# Nanobody design against UPF0122 protein BHW43_09035

The target is UPF0122 protein BHW43_09035 from Phascolarctobacterium.

Target sequence: MSAEEIFAQRMRLGRLFDIYGGLLTAKQKQCLGLYFYDDLSLSEISEELGVSRQAVHDLLKRVEQLLERYEASLKVLSREEELHAKLQQAIDLLETPDEAKKDEAVQMLKELCNEGR

Starting nanobody, numbered sequentially along the chain: EVQLLESGGGEVQPGGSLRLSCAASGFTFSRYYMSWYRQAPGKQREWVSVILHRGTTYYAESVKGRFTISRDNAKNTLYLQMSSLRAEDTAVYYCAKYELGYYNSGYLYWGQGTLVTVKP

A model of the two together, with the target as the first chain:
């Protein structure tokens, strides 16, 4: 796995945590928060939580799998990424001085508004 | 307000070196991942390198071994030391701050960019 893929996976896990973190147990949230927000090592988390390093590793791995299952079913991150991409596309069109591109952007935005109904 | 100001861009011959700087303000610099991206004319912005707040680094394959990302938390400054520059490295280089906790969508705060031109 490339360094870019490893970093992207870390950021994906962080995004899933922010979206679905309310569905996690208090211990799961605490462990992930120490990992992502405080950037603690597994050893440092182990000391903070009073559990073995292996228990921290297993907990993080299990929670990662759980968050991915939530996303596979609910697709909240996927839908938000699609919306953001469409909004960015509309912004790009509007920043081009072209009346046809202006009309295209307006139509795109109208379709997005109707999809939310 | 988050502010990122890049500097150090310029023209250089192939094989040359440049050091980019990014002055950061408006947030606790030492607590965030910081990265460099670049955008060549007509191309999508692409990731170059990231440094985590504890100093772990990752590099795009195209720059590995030639570029070094570093940070000085006391000066709130991010650096990119570029060496062995090639024509394909010509781009506007952007400093970026990764947000955690903004729906974790990986929202990035961007600087204005600094132009690096590697002459043929």

All structures and outcomes here are computed predictions, not measurements.

1. In terms of predicted binding, Y58W, Y98M and N104D leave the binder on par with the starting design, which remains the template. In CDR2, Trp58 keeps the tyrosine's contact with target Phe7 but trades Ala3 and Ile6 for Arg10. In CDR3, Met98 covers target Phe7 and Met11 as Tyr98 does, suggesting that another large hydrophobic side chain can serve here. Binder position 104 loses only a marginal contact with target Asp18.

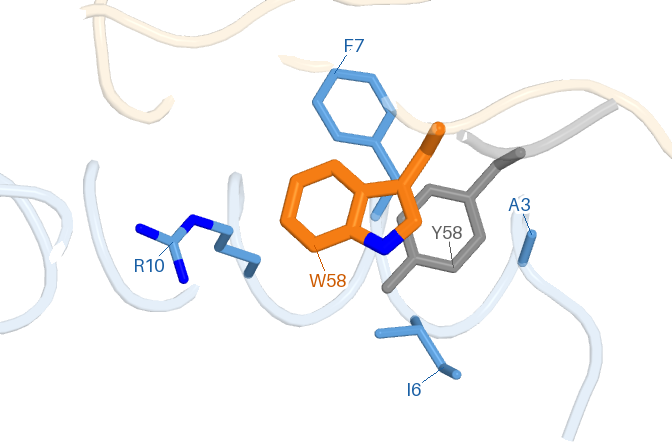
Y58W, with the old side chain in gray, the new one in orange, and target Ala3, Ile6, Phe7 and Arg10 in blue. Only one of the repeated predictions is pictured each time, with dashes for its possible hydrogen bonds; the text goes by what most predictions agree on, which may be fewer bonds.

2. The combination of L52F, G101S and S105A is predicted to be unfavorable for binding. The template's Leu52 rests against target Phe7 and Arg10, while its Gly101 and Ser105 only graze the surface. Phenylalanine may be too bulky at position 52, but the variant cannot be placed reliably, so the cause stays open.

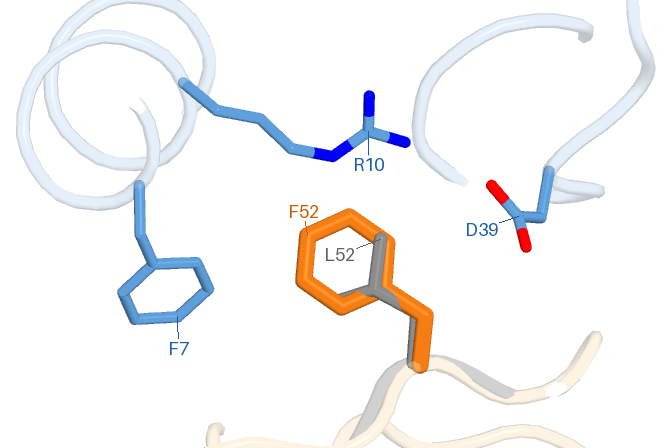
L52F, overlaid on the template's pose, near target Phe7, Arg10 and Asp39.

3. Predicted affinity for the H53R and G101Y variant goes up, and it becomes the template. Binder His53 already hydrogen-bonds to target Asp39. The longer, positive arginine forms a salt bridge with that residue and also reaches the backbone of target Phe36 and Tyr37. Where glycine offers no side chain, binder Tyr101 lies against target Gly14, Arg15, Phe36 and Tyr37 and hydrogen-bonds to the Phe36 backbone. Either replacement, or both, could account for the gain.

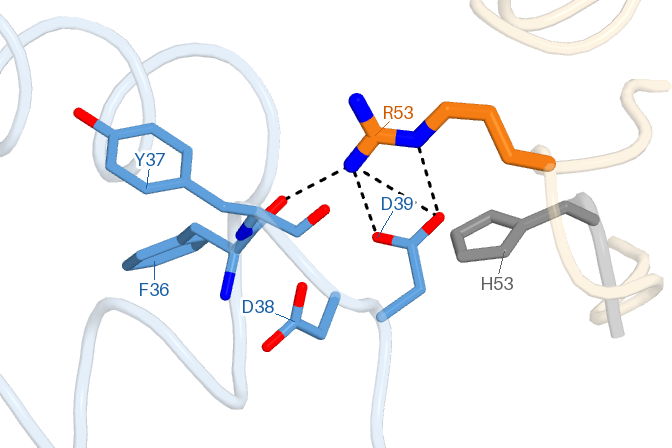
H53R beside target Phe36, Tyr37, Asp38 and Asp39.

4. Computed for Y33W, Y101E and Y103F: weaker binding to the target. In CDR1, Trp33 meets target Phe7, Arg10 and Phe36 but gives up the tyrosine's Met11 contact and Asp39 hydrogen bond. Binder Glu101 loses the aromatic packing of Tyr101. The whole pose shifts, and binder residue 103 leaves target Glu4, Phe7, Ala8 and Met11 for Ile19.

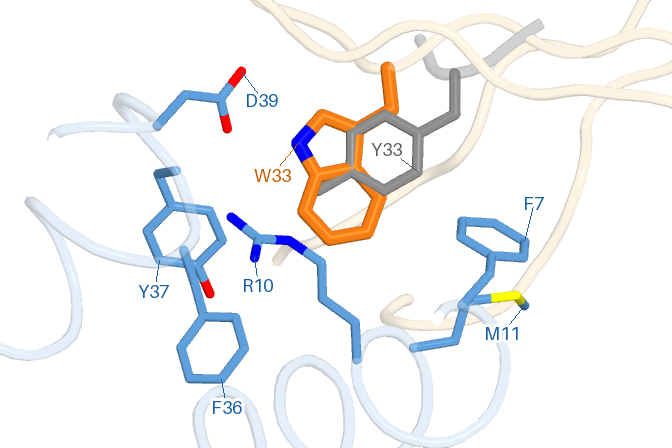
Y33W among target Phe7, Arg10, Met11, Phe36 and Asp39.

5. For binding the target, Y33L, Y58E and Y101R are expected to make the binder far inferior to the template. The template's Tyr33 and Tyr58 both touch target Phe7, and its Tyr101 sits against target Arg15. No reliable pose emerges, but losing these rings and bringing like charges together are plausible costs.

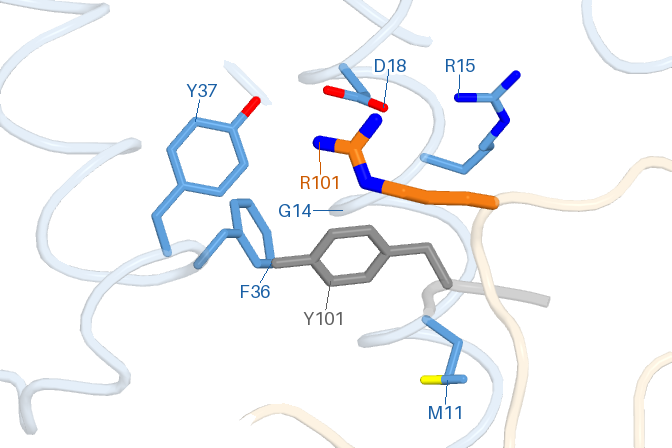
Y101R, overlaid on the template's pose, near target Gly14, Arg15, Phe36 and Tyr37.

6. Pairing Y98G with Y101E is modelled as strongly unfavorable for binding. Binder Gly98 has no side chain to put against target Phe7 and Met11, and binder Glu101 merely brushes target Asp18. New contacts from binder Tyr103 to target Asp18, Ile19 and Glu80 apparently cannot make up for the missing rings.

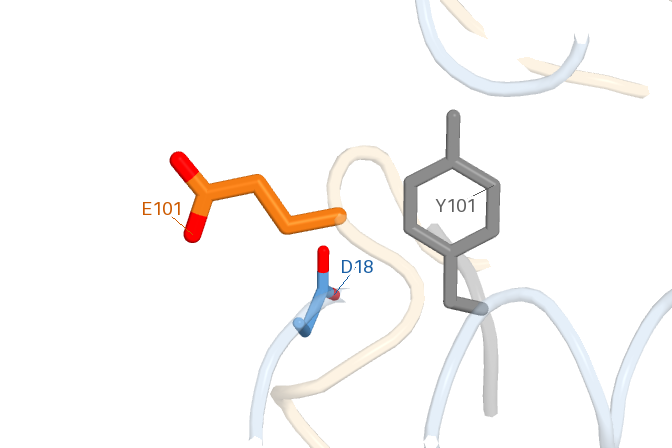
Y101E near target Asp18, with the template superimposed on the new pose.

7. Predicted affinity for the V50Y, Y102W and Y103N variant drops sharply. In the template, Val50 touches target Phe7, Tyr102 hydrogen-bonds to target Arg15 and Glu80, and Tyr103 lies along the target helix from Glu4 to Met11. Crowding at binder position 50 or lost tyrosine contacts could be responsible, but the variant's placement is too uncertain to tell.

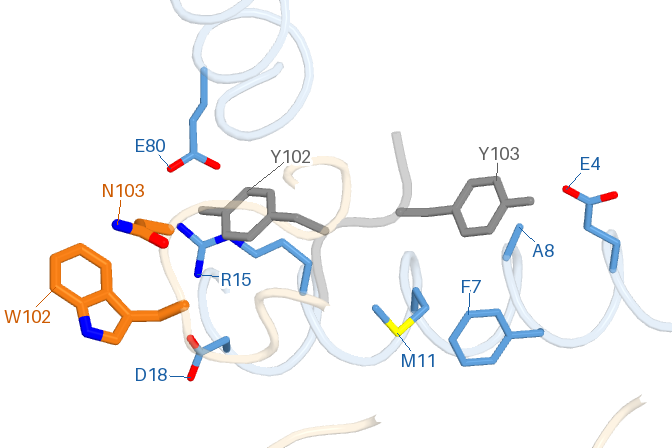
Y102W and Y103N, overlaid on the template's pose, with target Glu4, Phe7, Met11, Arg15 and Glu80.

8. Y101E alone gives weaker computed binding. The binder's glutamate abandons the ring's contacts with target Gly14, Arg15, Phe36 and Tyr37, and binder Tyr102 stops packing against target Arg15. A carboxylate probably suits this partly aromatic patch poorly, especially near target Asp18. The loss is smaller than in step 6, implying that Y98G carries its own cost there.

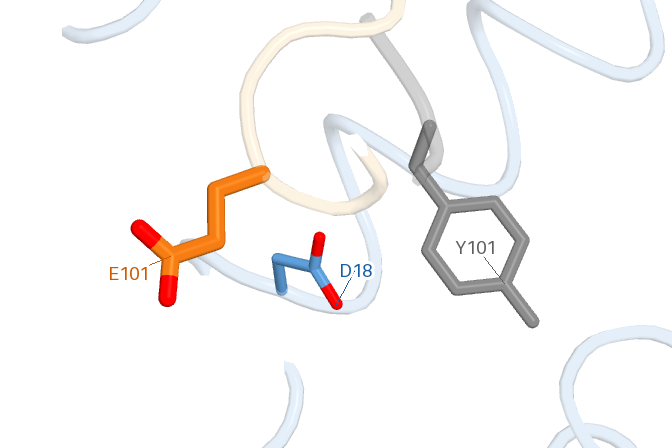
Y101E and target Asp18, with the template laid onto the variant's pose.

9. In predicted binding, R54Q, Y98F and L100I leave the binder far behind the template. Neutral glutamine cannot keep the salt bridge from binder Arg54 to target Glu44, while the other replacements remove a hydroxyl and reshape a peripheral side chain. The lost charge is a reasonable suspect, but it is not tested alone and the variant has no dependable pose.

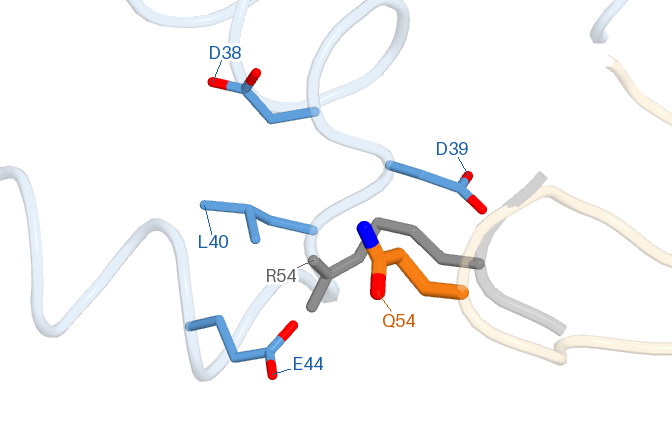
R54Q with target Asp38, Asp39, Leu40 and Glu44.

10. E99P is predicted to be favorable for binding and joins the template. Binder Glu99 hardly reaches target Met11, and proline makes no lasting contact, so the effect is probably indirect. Proline may restrain CDR3 in a useful shape, and it also removes a negative charge. Binder Tyr102 gains contact with target Gly14 and a hydrogen bond to the Phe36 backbone, while binder Tyr101 releases target Tyr37.

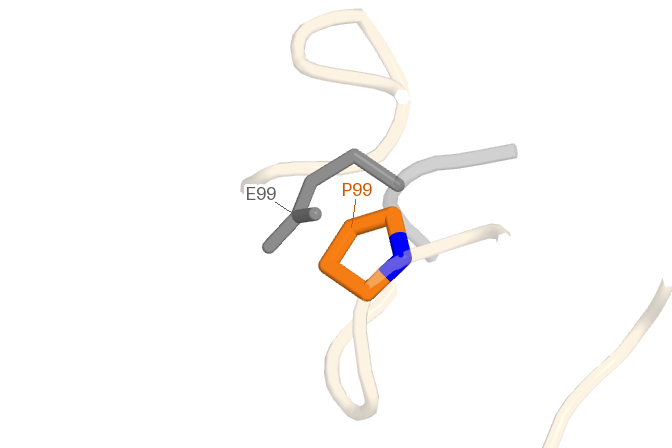
E99P, with no target residue close enough to draw.

11. Predicted affinity for the Y33F variant stays about the same, and the template keeps Tyr33. Phenylalanine preserves the packing against target Phe7 and Met11 but loses the hydrogen bonds to Arg10 and Asp39. The ring therefore seems to matter more than its hydroxyl.

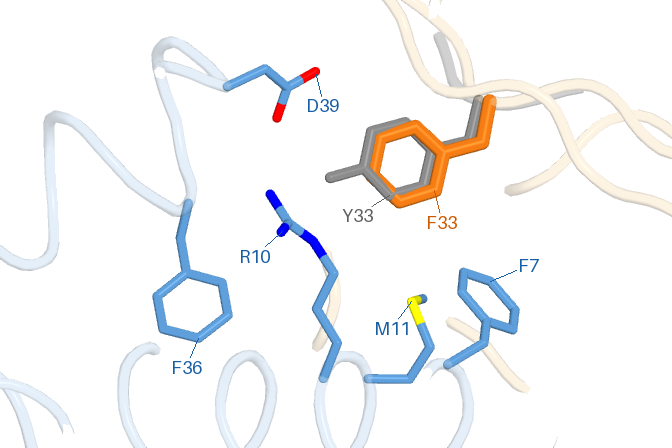
Y33F beside target Phe7, Arg10, Met11 and Asp39.

12. Computed for Y98Q, Y103F and Y107G: weaker binding. Binder Gln98 retains target Phe7 but loses Met11. Binder Phe103 keeps target Glu80 while letting go of Asp18 and Ile19, and binder Gly107 cannot reach target His84. The binder's unchanged Tyr102 also sheds contacts, suggesting a general loosening of CDR3.

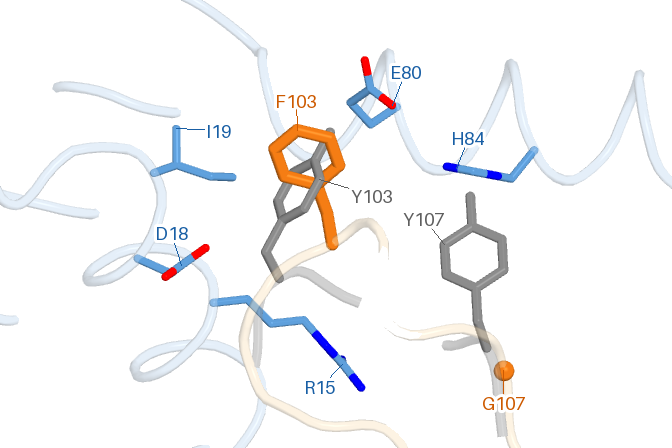
Y103F and Y107G with target Asp18, Ile19, Glu80 and His84.

13. Y98Q and Y103F are expected to make the binder much inferior to the template in affinity. Both positions lose the same contacts as in step 12, and binder Tyr102 withdraws from target Met11, Gly14 and Arg15. The contacts do not clearly explain why this variant, which keeps Tyr107, suffers the larger loss.

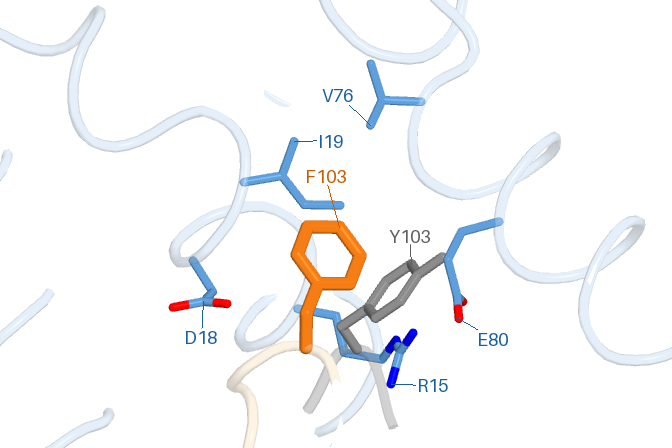
Y103F near target Asp18, Ile19 and Glu80, with the template superimposed on the new pose.

14. Together, Y98Q, Y102N and Y103F are modelled as unfavorable for binding. The template's Tyr102 spans target Met11, Gly14, Arg15, Phe36 and Tyr37, whereas the small, polar asparagine only skims Asp18. Binder Tyr101 takes over part of that patch, perhaps softening the loss. Binder Gln98 again misses target Met11.

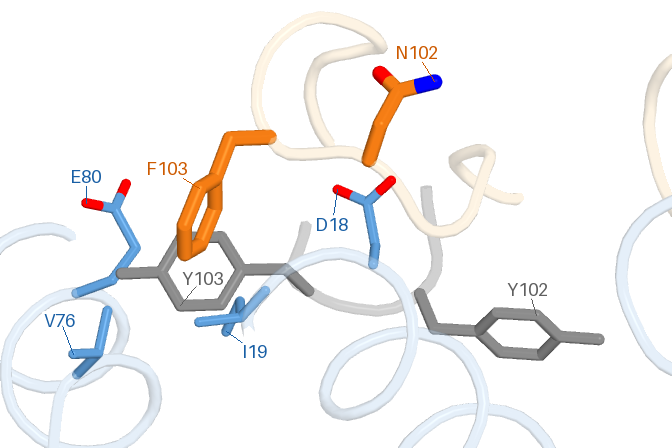
Y102N and Y103F near target Asp18, Ile19 and Glu80, with the template laid onto the new pose.

15. Predicted affinity for the Y98Q and L100E variant goes down. Binder position 100 has no stable target contact before or after. Binder Gln98 once more loses target Met11, and binder Tyr102 loses hydrogen bonds to target Asp18 and Phe36. Every variant containing Y98Q falls behind, which suggests that glutamine is too small or polar for this hydrophobic spot.

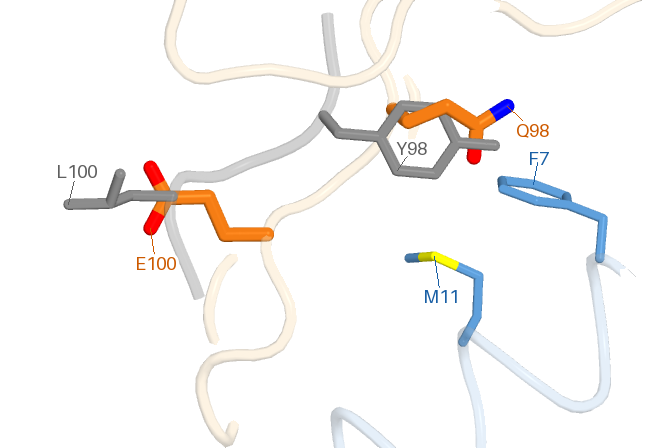
Y98Q and L100E with target Phe7 and Met11.

16. In terms of predicted binding, Y59I, L100E and Y103F make the binder superior to the template, and all are kept. The binder's Ile59 only grazes target Ala3, and its Glu100 makes no steady contact. Its Phe103 preserves the tyrosine's packing against target Asp18, Ile19 and Glu80, along with the backbone hydrogen bond to Asp18. These nearly unchanged contacts do not explain the gain. That L100E and Y103F are tolerated here does, however, point further to Y98Q as the liability in steps 12 to 15.

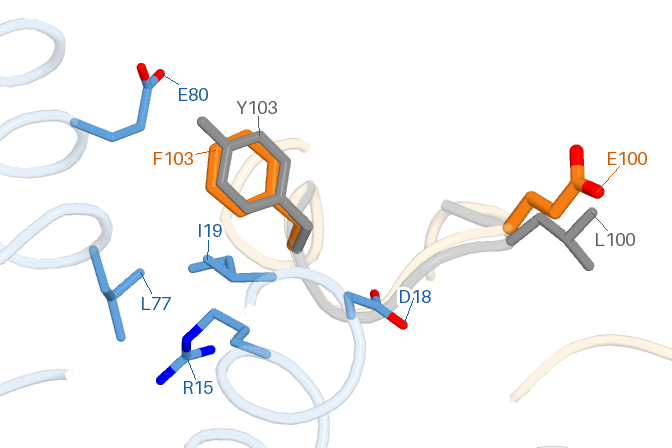
Y103F and L100E with target Arg15, Asp18, Ile19, Leu77 and Glu80.

The best design comes from step 16 and carries H53R, Y59I, E99P, L100E, G101Y and Y103F. Its predicted binding is far better than that of the starting design, and its interface is modelled with moderate confidence.

Final sequence: EVQLLESGGGEVQPGGSLRLSCAASGFTFSRYYMSWYRQAPGKQREWVSVILRRGTTYIAESVKGRFTISRDNAKNTLYLQMSSLRAEDTAVYYCAKYPEYYFNSGYLYWGQGTLVTVKP

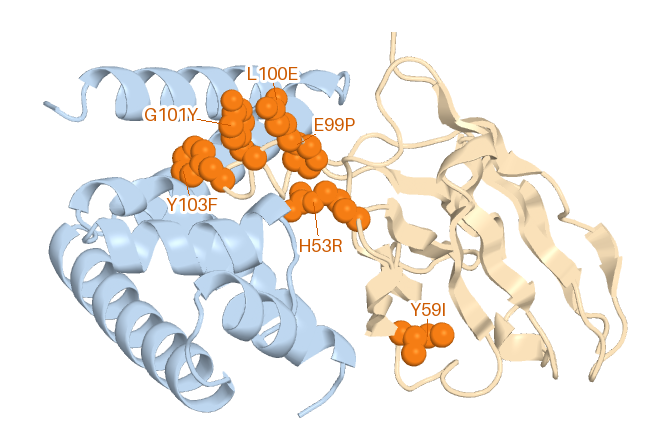
The final complex, with the target in pale blue, the binder in pale orange, and side chains that differ from the start as orange spheres.

The predictions favor a binder that covers target Phe7 and Met11 with hydrophobic side chains. Binder Tyr33 and Tyr98 touch both, while its Val50 and Tyr58 add cover for target Phe7. Phenylalanine suffices at binder position 33, and position 98 appears to need hydrophobic bulk. Facing the target's acidic Asp39 and Glu44, the models favor arginines at binder positions 53 and 54.

In CDR3, they favor Pro99 and an aromatic ring against target Gly14, Arg15, Phe36 and Tyr37, supplied first by binder Tyr101 and in the final design by Tyr102. The binder's Phe103 and Tyr107 extend the interface to target Ile19, Glu80 and His84. The predictions argue against glutamate at binder position 101 and glycine or glutamine at 98. More tentatively, since these changes are only tried in combination, they discourage enlarging binder residues 50 and 52, neutralizing Arg54 or removing the ring of Tyr102.